Nanobody recognition of nuclear transport factor 2

The site on nuclear transport factor 2 poses a problem of mixed chemistry. Aliphatic and aromatic side chains, many on strands, lie among histidines, glutamines and loops bearing charges of both signs. A partner must cover the nonpolar surface while leaving each polar group either in water or suitably paired.

The target sequence is: MGSATRPAPESAWIDASCLTWEGQQFQGKAAIVEKLSSLPFQKIQHSITAQDHQPTPDSCIISMVVGQLKADEDPIMGFHQMFLLKNINDAWVCTNDMFRLALHNFG

The binder is a nanobody (VHH), with the starting sequence: QLQLVESGGGLVQAGGSMRLSCAASGSVDDLSNGWHRQAPGKQRELVAAIFDDFPIYDDSVKGRFTISRDNTKNTVYLQMNSLKVEDTAVYYCARGELLLFGPEQYWGQGTQVTVSS

Residues are numbered sequentially along each chain, not by an antibody convention. All structures and binding outcomes here are computed rather than measured. Each step compares a variant with the incumbent, the best design so far, and its mutations carry forward only if it takes the incumbent's place.

1. Within the binder, D29N does not appreciably alter predicted affinity for the target. Asp29, in the CDR1 loop, rests against target Ile48 and hydrogen-bonds to its backbone. Asparagine, whose amide can donate as well as accept, adds a bond to the backbone of target His46, and the backbone of binder Asp30 gains one to target Gln51. These bring no clear advantage, and the starting design stays.

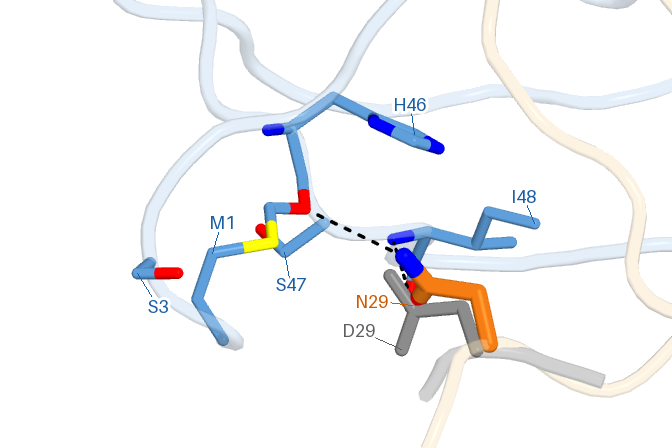
D29N, with the old side chain in gray, the new in orange, and target residues including His46, Ser47 and Ile48 in blue. Dashes in these pictures mark polar contacts in a single prediction; the text counts only contacts that most of the models share.

2. The complex bearing A49D is likely far looser than the incumbent's. Ala49 of CDR2 has no steady contact with the target, and the variant cannot be placed reliably, so contacts offer no explanation. One possibility is that a carboxylate is poorly accommodated where a methyl group sat.

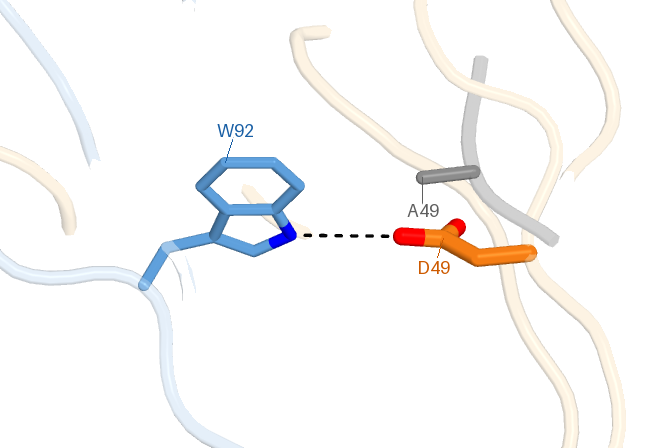
A49D beside target Trp92.

3. When E104W is applied, binding should weaken greatly. Glu104 of CDR3 forms a salt bridge with target Arg6, whereas the tryptophan variant has no dependable bound structure. A neutral indole cannot replace the ion pair, though its bulk may also be responsible.

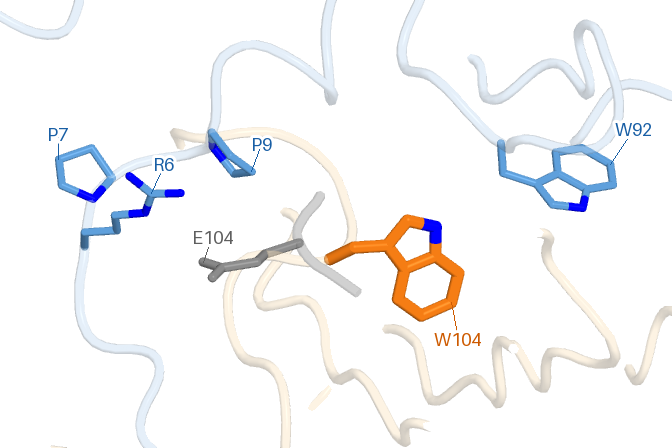
E104W with target Arg6, Pro7, Pro9 and Trp92.

4. D29Y versus the incumbent: predicted to be about equivalent. Tyrosine gives up the aspartate's hydrogen bond and packing at target Ile48 and only grazes target Gln51. The surrendered contacts appear to contribute little, and Asp29 stays.

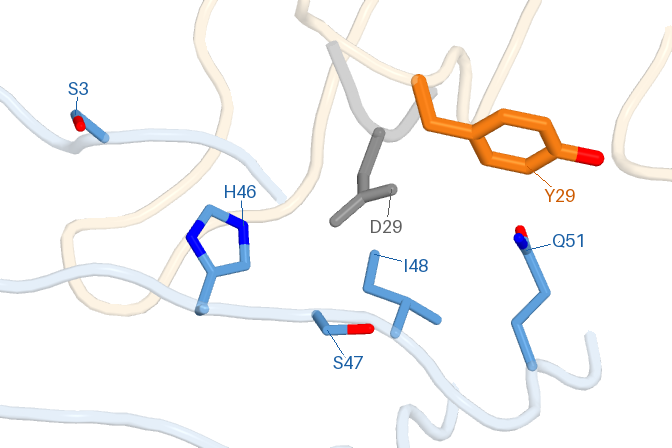
D29Y with target His46, Ile48 and Gln51.

5. The F54L mutation greatly increases the binder's predicted affinity. In CDR2, Phe54 touches only target Pro55, while leucine lies along target His53, Gln54 and Pro55. Nearby, binder Phe51 gains contact with target Leu85. A smaller, branched side chain probably follows this strand more closely than a flat ring can. The variant becomes the incumbent.

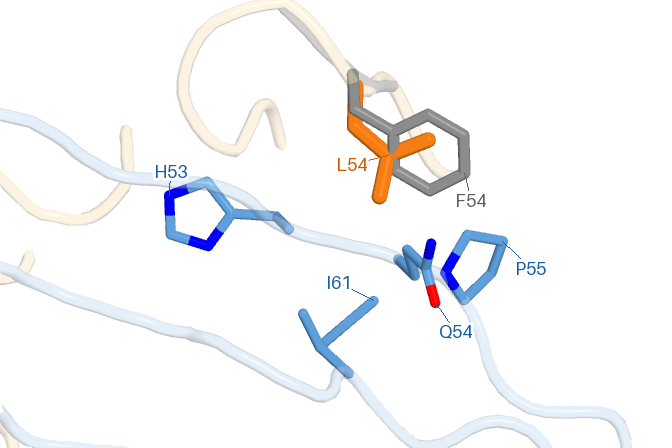
F54L with target His53, Gln54, Pro55 and Ile61.

6. With F51W and L54V together, the complex is likely much looser. In the incumbent's CDR2, Phe51 meets target His53, Ile61, Leu85 and Trp92, and Leu54 covers target His53 through Pro55. No convincing arrangement emerges for the variant. Tryptophan may crowd its site or valine may fall short of the strand, but the effects cannot be separated.

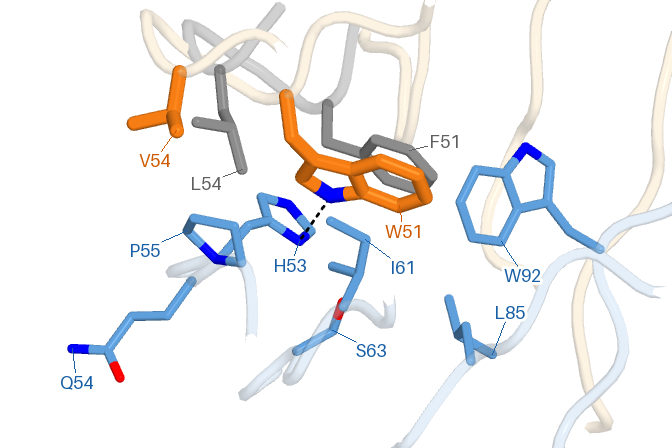
F51W and L54V with target His53, Pro55, Ile61 and Trp92.

7. When P103I is applied, binding should strengthen. Pro103 of CDR3 lies against target Ala12 and Leu85; isoleucine keeps Leu85 and reaches target Trp92. Elsewhere, binder Leu98 meets target His46, and the backbone of binder Leu100 bonds to target Thr5 and Arg6, although the loop loses packing against target Leu39, Leu69 and Phe79. Removing proline's constraint may let the loop settle differently. Ile103 joins Leu54 in the incumbent.

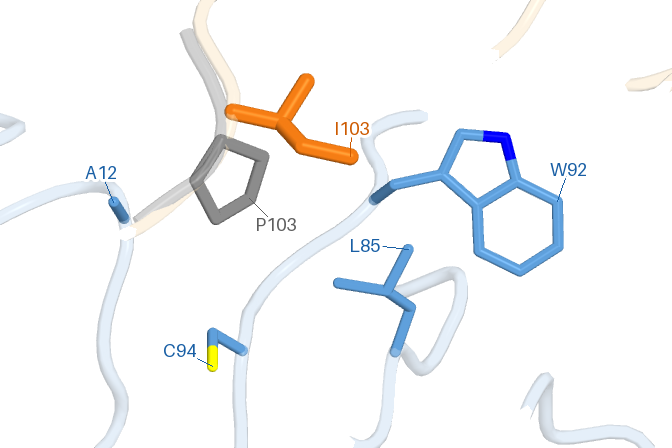
P103I with target Ala12, Leu85, Trp92 and Cys94.

8. F101L with I103P, against the incumbent: predicted to be weaker. Phe101 of CDR3 sits among target Trp13, Leu19, Trp21, Leu36 and Phe99, with a backbone bond to target Ala8. Leucine reaches only target Leu36 and Phe41, while the restored proline trades target Leu85 and Trp92 for Ala12 and Cys94. Leucine may underfill the pocket, but reversing the previous step could itself explain the loss.

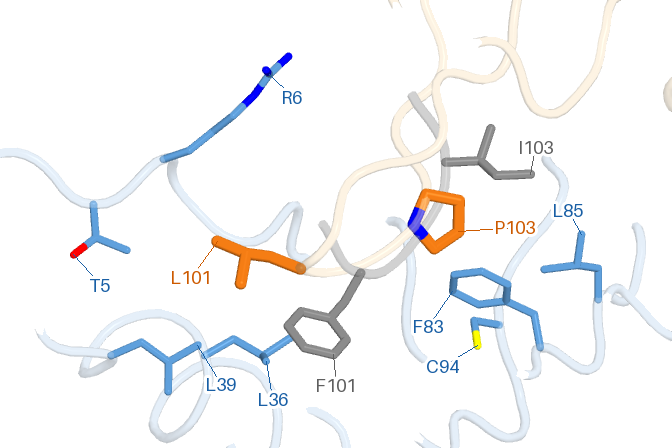
F101L and I103P with target Leu36, Leu39, Leu85 and Cys94.

9. Together, D29N and L31I increase the binder's predicted affinity. In CDR1, Asn29 adds hydrogen bonds to the backbone of target His46 and Ile48, while Ile31 touches target His53 and Phe83 just as leucine does. Since D29N made little difference earlier, a better fit by isoleucine is plausible, but the background has changed and L31I is not tested alone. Both mutations carry forward.

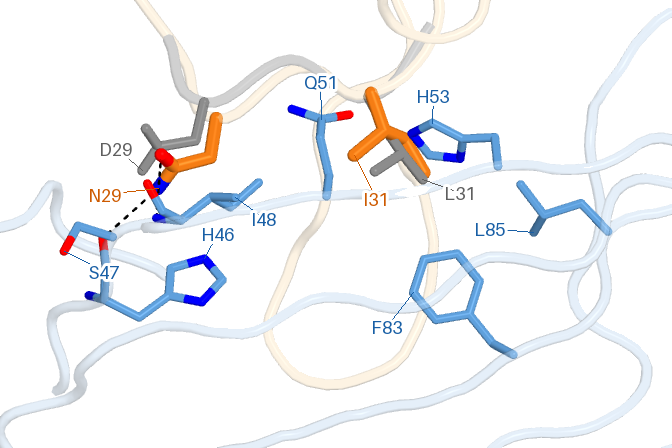
D29N and L31I with target His46, Ile48, His53 and Phe83.

10. The complex bearing I31V is likely about as tight as the incumbent's. Valine, one carbon smaller, only brushes target Ile48, Gln51, His53 and Phe83, where isoleucine packs against the latter pair. Some CDR3 contacts also lapse. The sparser contacts are not reflected in the outcome, and Ile31 is retained.

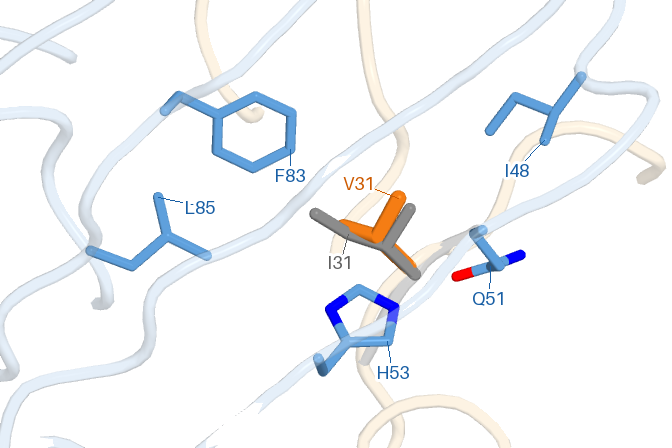
I31V with target Ile48, Gln51, His53 and Phe83.

11. With I103F, the hold on the target should weaken. Phenylalanine keeps target Leu85 and adds Trp92, which Ile103 no longer touches in this incumbent. However, binder Gln105 and Trp107 lose target Asp90, with Gln105 bonding to the backbone of target Trp92 instead. The larger ring may displace its neighbors at a cost exceeding its gains.

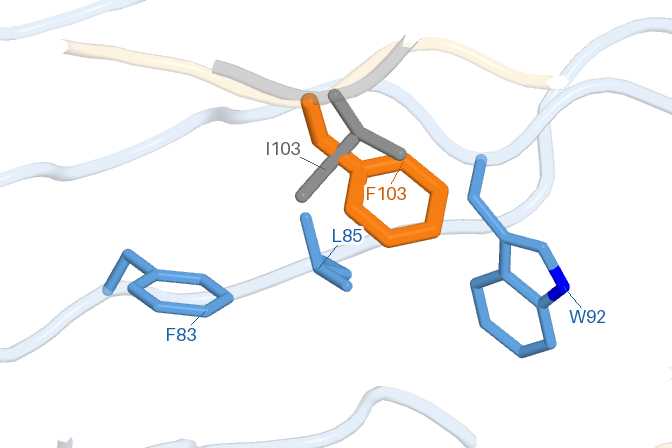
I103F with target Phe83, Leu85 and Trp92.

12. F101W versus the incumbent: about equivalent in predicted binding. Tryptophan keeps target Leu36 but exchanges phenylalanine's other partners for target Pro7, Phe41 and Ile44, and binder Leu100 picks up target Leu69 and Phe99. This nonpolar region seems able to accept more than one packing arrangement. Phe101 stays.

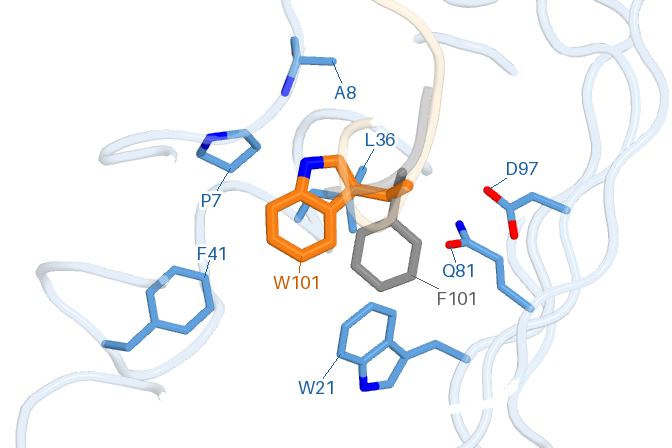
F101W with target Pro7, Trp21, Leu36 and Phe41.

13. The E104D mutation leaves predicted affinity essentially unaltered. The shorter acid preserves the salt bridge to target Arg6 and also touches target Pro9. Set beside the tryptophan result, this suggests that charge matters more here than exact reach. The incumbent keeps Glu104.

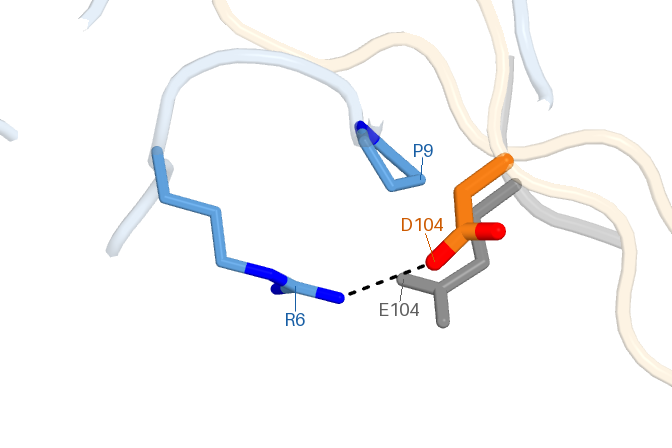
E104D with target Arg6 and Pro9.

14. The complex formed with L54Q is likely far looser. Leucine packs along target His53, Gln54 and Pro55, whereas glutamine scarcely meets His53 and Pro55. The side chains are similar in size, so the loss probably reflects glutamine's different shape and the cost of taking its amide out of water.

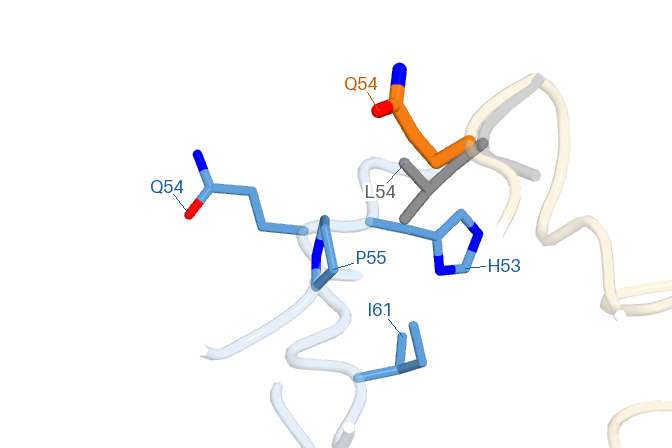
L54Q with target His53, Gln54, Pro55 and Ile61.

15. When F51D and L99Y are applied, binding should weaken sharply. Binder Phe51 ordinarily covers target His53, Ile61 and Trp92, and Leu99 of CDR3 lies against target Arg6 and Ala8. The variant's placement is too uncertain to read contacts from. A charge facing a largely nonpolar patch is a plausible cause, although the tyrosine may contribute.

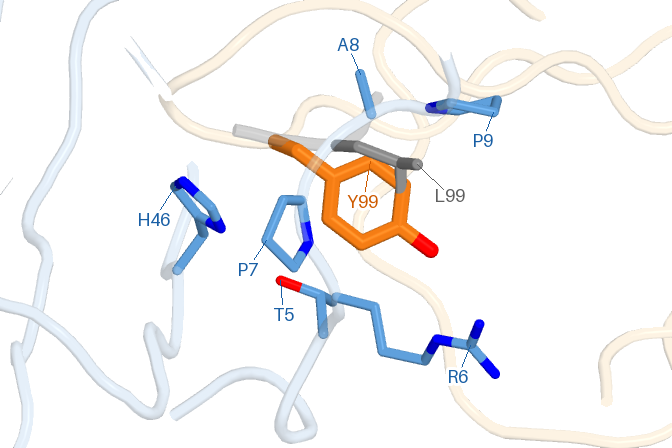
L99Y with target Arg6, Pro7, Ala8 and His46.

16. L98N against the incumbent: expected to be roughly equivalent. Leu98 of CDR3 contacts target His46, Ile48, Val65 and Phe83. Asparagine keeps Ile48 and the bond from its own backbone to His46, and adds side-chain hydrogen bonds to target His46 and Gln81. Polar pairing apparently offsets the lost packing, and Leu98 remains.

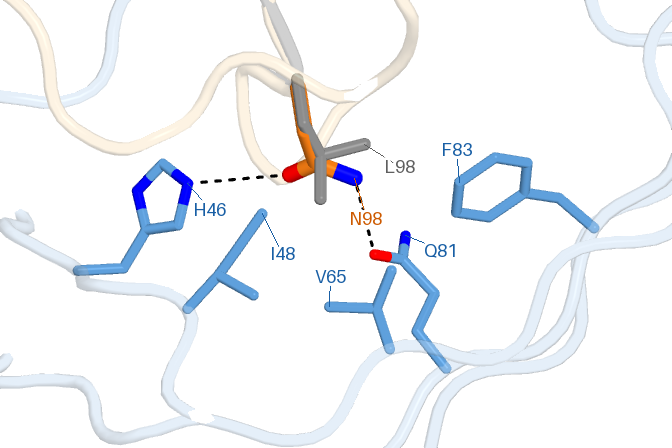
L98N with target His46, Ile48, Val65, Gln81 and Phe83.

17. In combination, D52Y and L99Y greatly decrease predicted affinity. Tyr52 in CDR2 touches target Gln51, as the aspartate does. Binder Tyr99 leaves target Arg6 and Ala8 for Ala4, and binder Leu100 loses its bond to target Thr5. L99Y is common to this step and step 15, which makes it suspect, but neither isolates it.

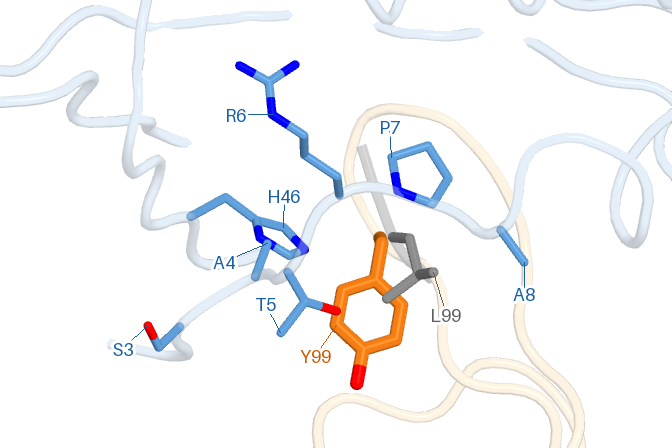
L99Y with target Ala4, Thr5, Arg6 and Ala8.

18. The complex bearing L99G is likely little different from the incumbent's. Glycine gives up packing against target Arg6 and Ala8 and only skims target His46 and Gln81. The loop loses backbone bonds to target Thr5, Arg6 and Ala8, but binder Phe101 gains target Leu39 and Phe41, perhaps in compensation. Leu99 is kept, though its side chain seems dispensable.

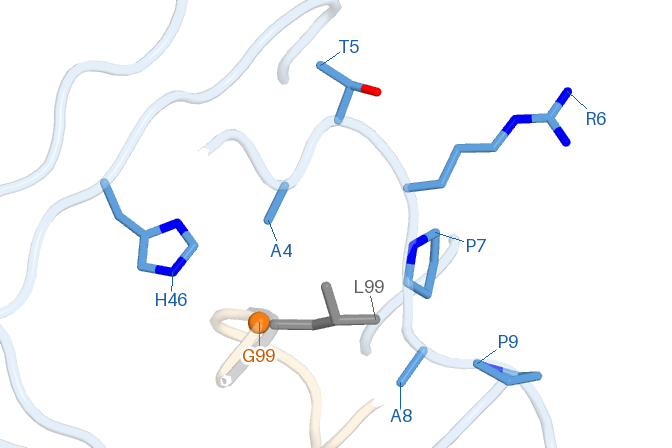
L99G with target Thr5, Arg6, Ala8 and His46.

19. When N29E is applied, binding should persist largely unchanged. Glutamate lies along target His46, Ser47 and Ile48, keeping the bond to the Ile48 backbone but losing that to His46. A new salt bridge between binder Glu97 and target Arg6 brings no evident net gain. The incumbent stands.

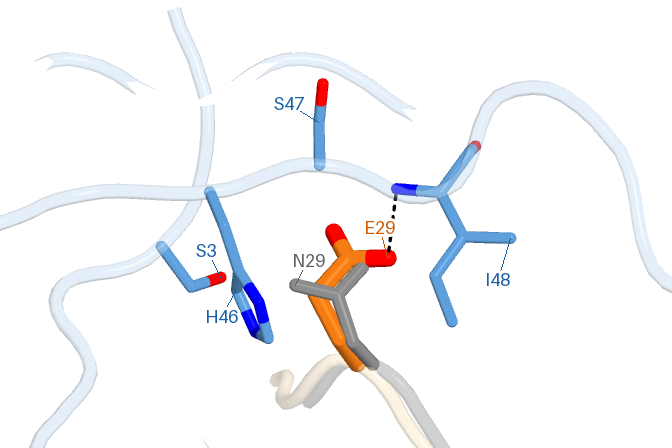
N29E with target Ser3, His46, Ser47 and Ile48.

The best design of the series is that of step 9, carrying D29N, L31I, F54L and P103I. It is predicted to bind far more strongly than the starting design, and its interface is modelled with confidence.

Its sequence is: QLQLVESGGGLVQAGGSMRLSCAASGSVNDISNGWHRQAPGKQRELVAAIFDDLPIYDDSVKGRFTISRDNTKNTVYLQMNSLKVEDTAVYYCARGELLLFGIEQYWGQGTQVTVSS

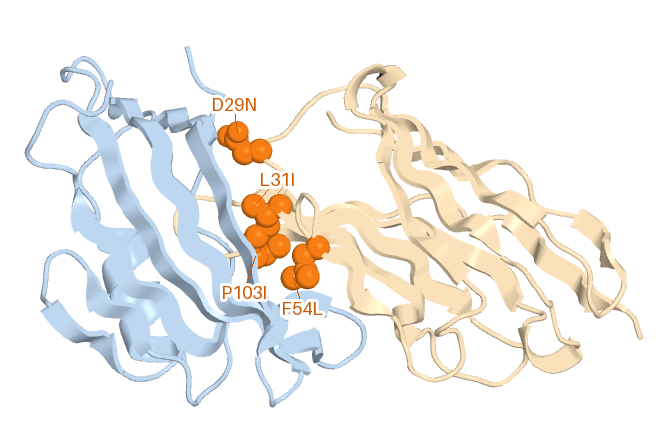
The whole final complex, with the target in pale blue, the binder in pale orange, and side chains that differ from the start as orange spheres.

The predictions favor nonpolar side chains matched in shape to this target. The clearest case is binder position 54, where leucine along target His53 to Pro55 does far better than phenylalanine or glutamine. At binder position 103, beside target Leu85, isoleucine is preferred to proline or phenylalanine. Either phenylalanine or tryptophan serves at binder position 101, near target Leu36. Binder Phe51, against target Ile61 and Trp92, seems worth keeping, although it is varied only in pairs.

Around these contacts, the predictions favor an acid of either length at binder position 104, facing target Arg6, and accept isoleucine or valine at binder position 31. Framework residues His36 and Arg44 of the binder pair with target Asp90, but their contribution is untested. Binder position 29 tolerates varied chemistry, 98 accepts asparagine, and 99 accepts glycine. The changes to avoid in the binder are aspartate at 49, glutamine at 54, tryptophan at 104, and the pairs F51W with L54V, F51D with L99Y, and D52Y with L99Y. An added hydrogen bond or a larger ring does not by itself improve predicted binding.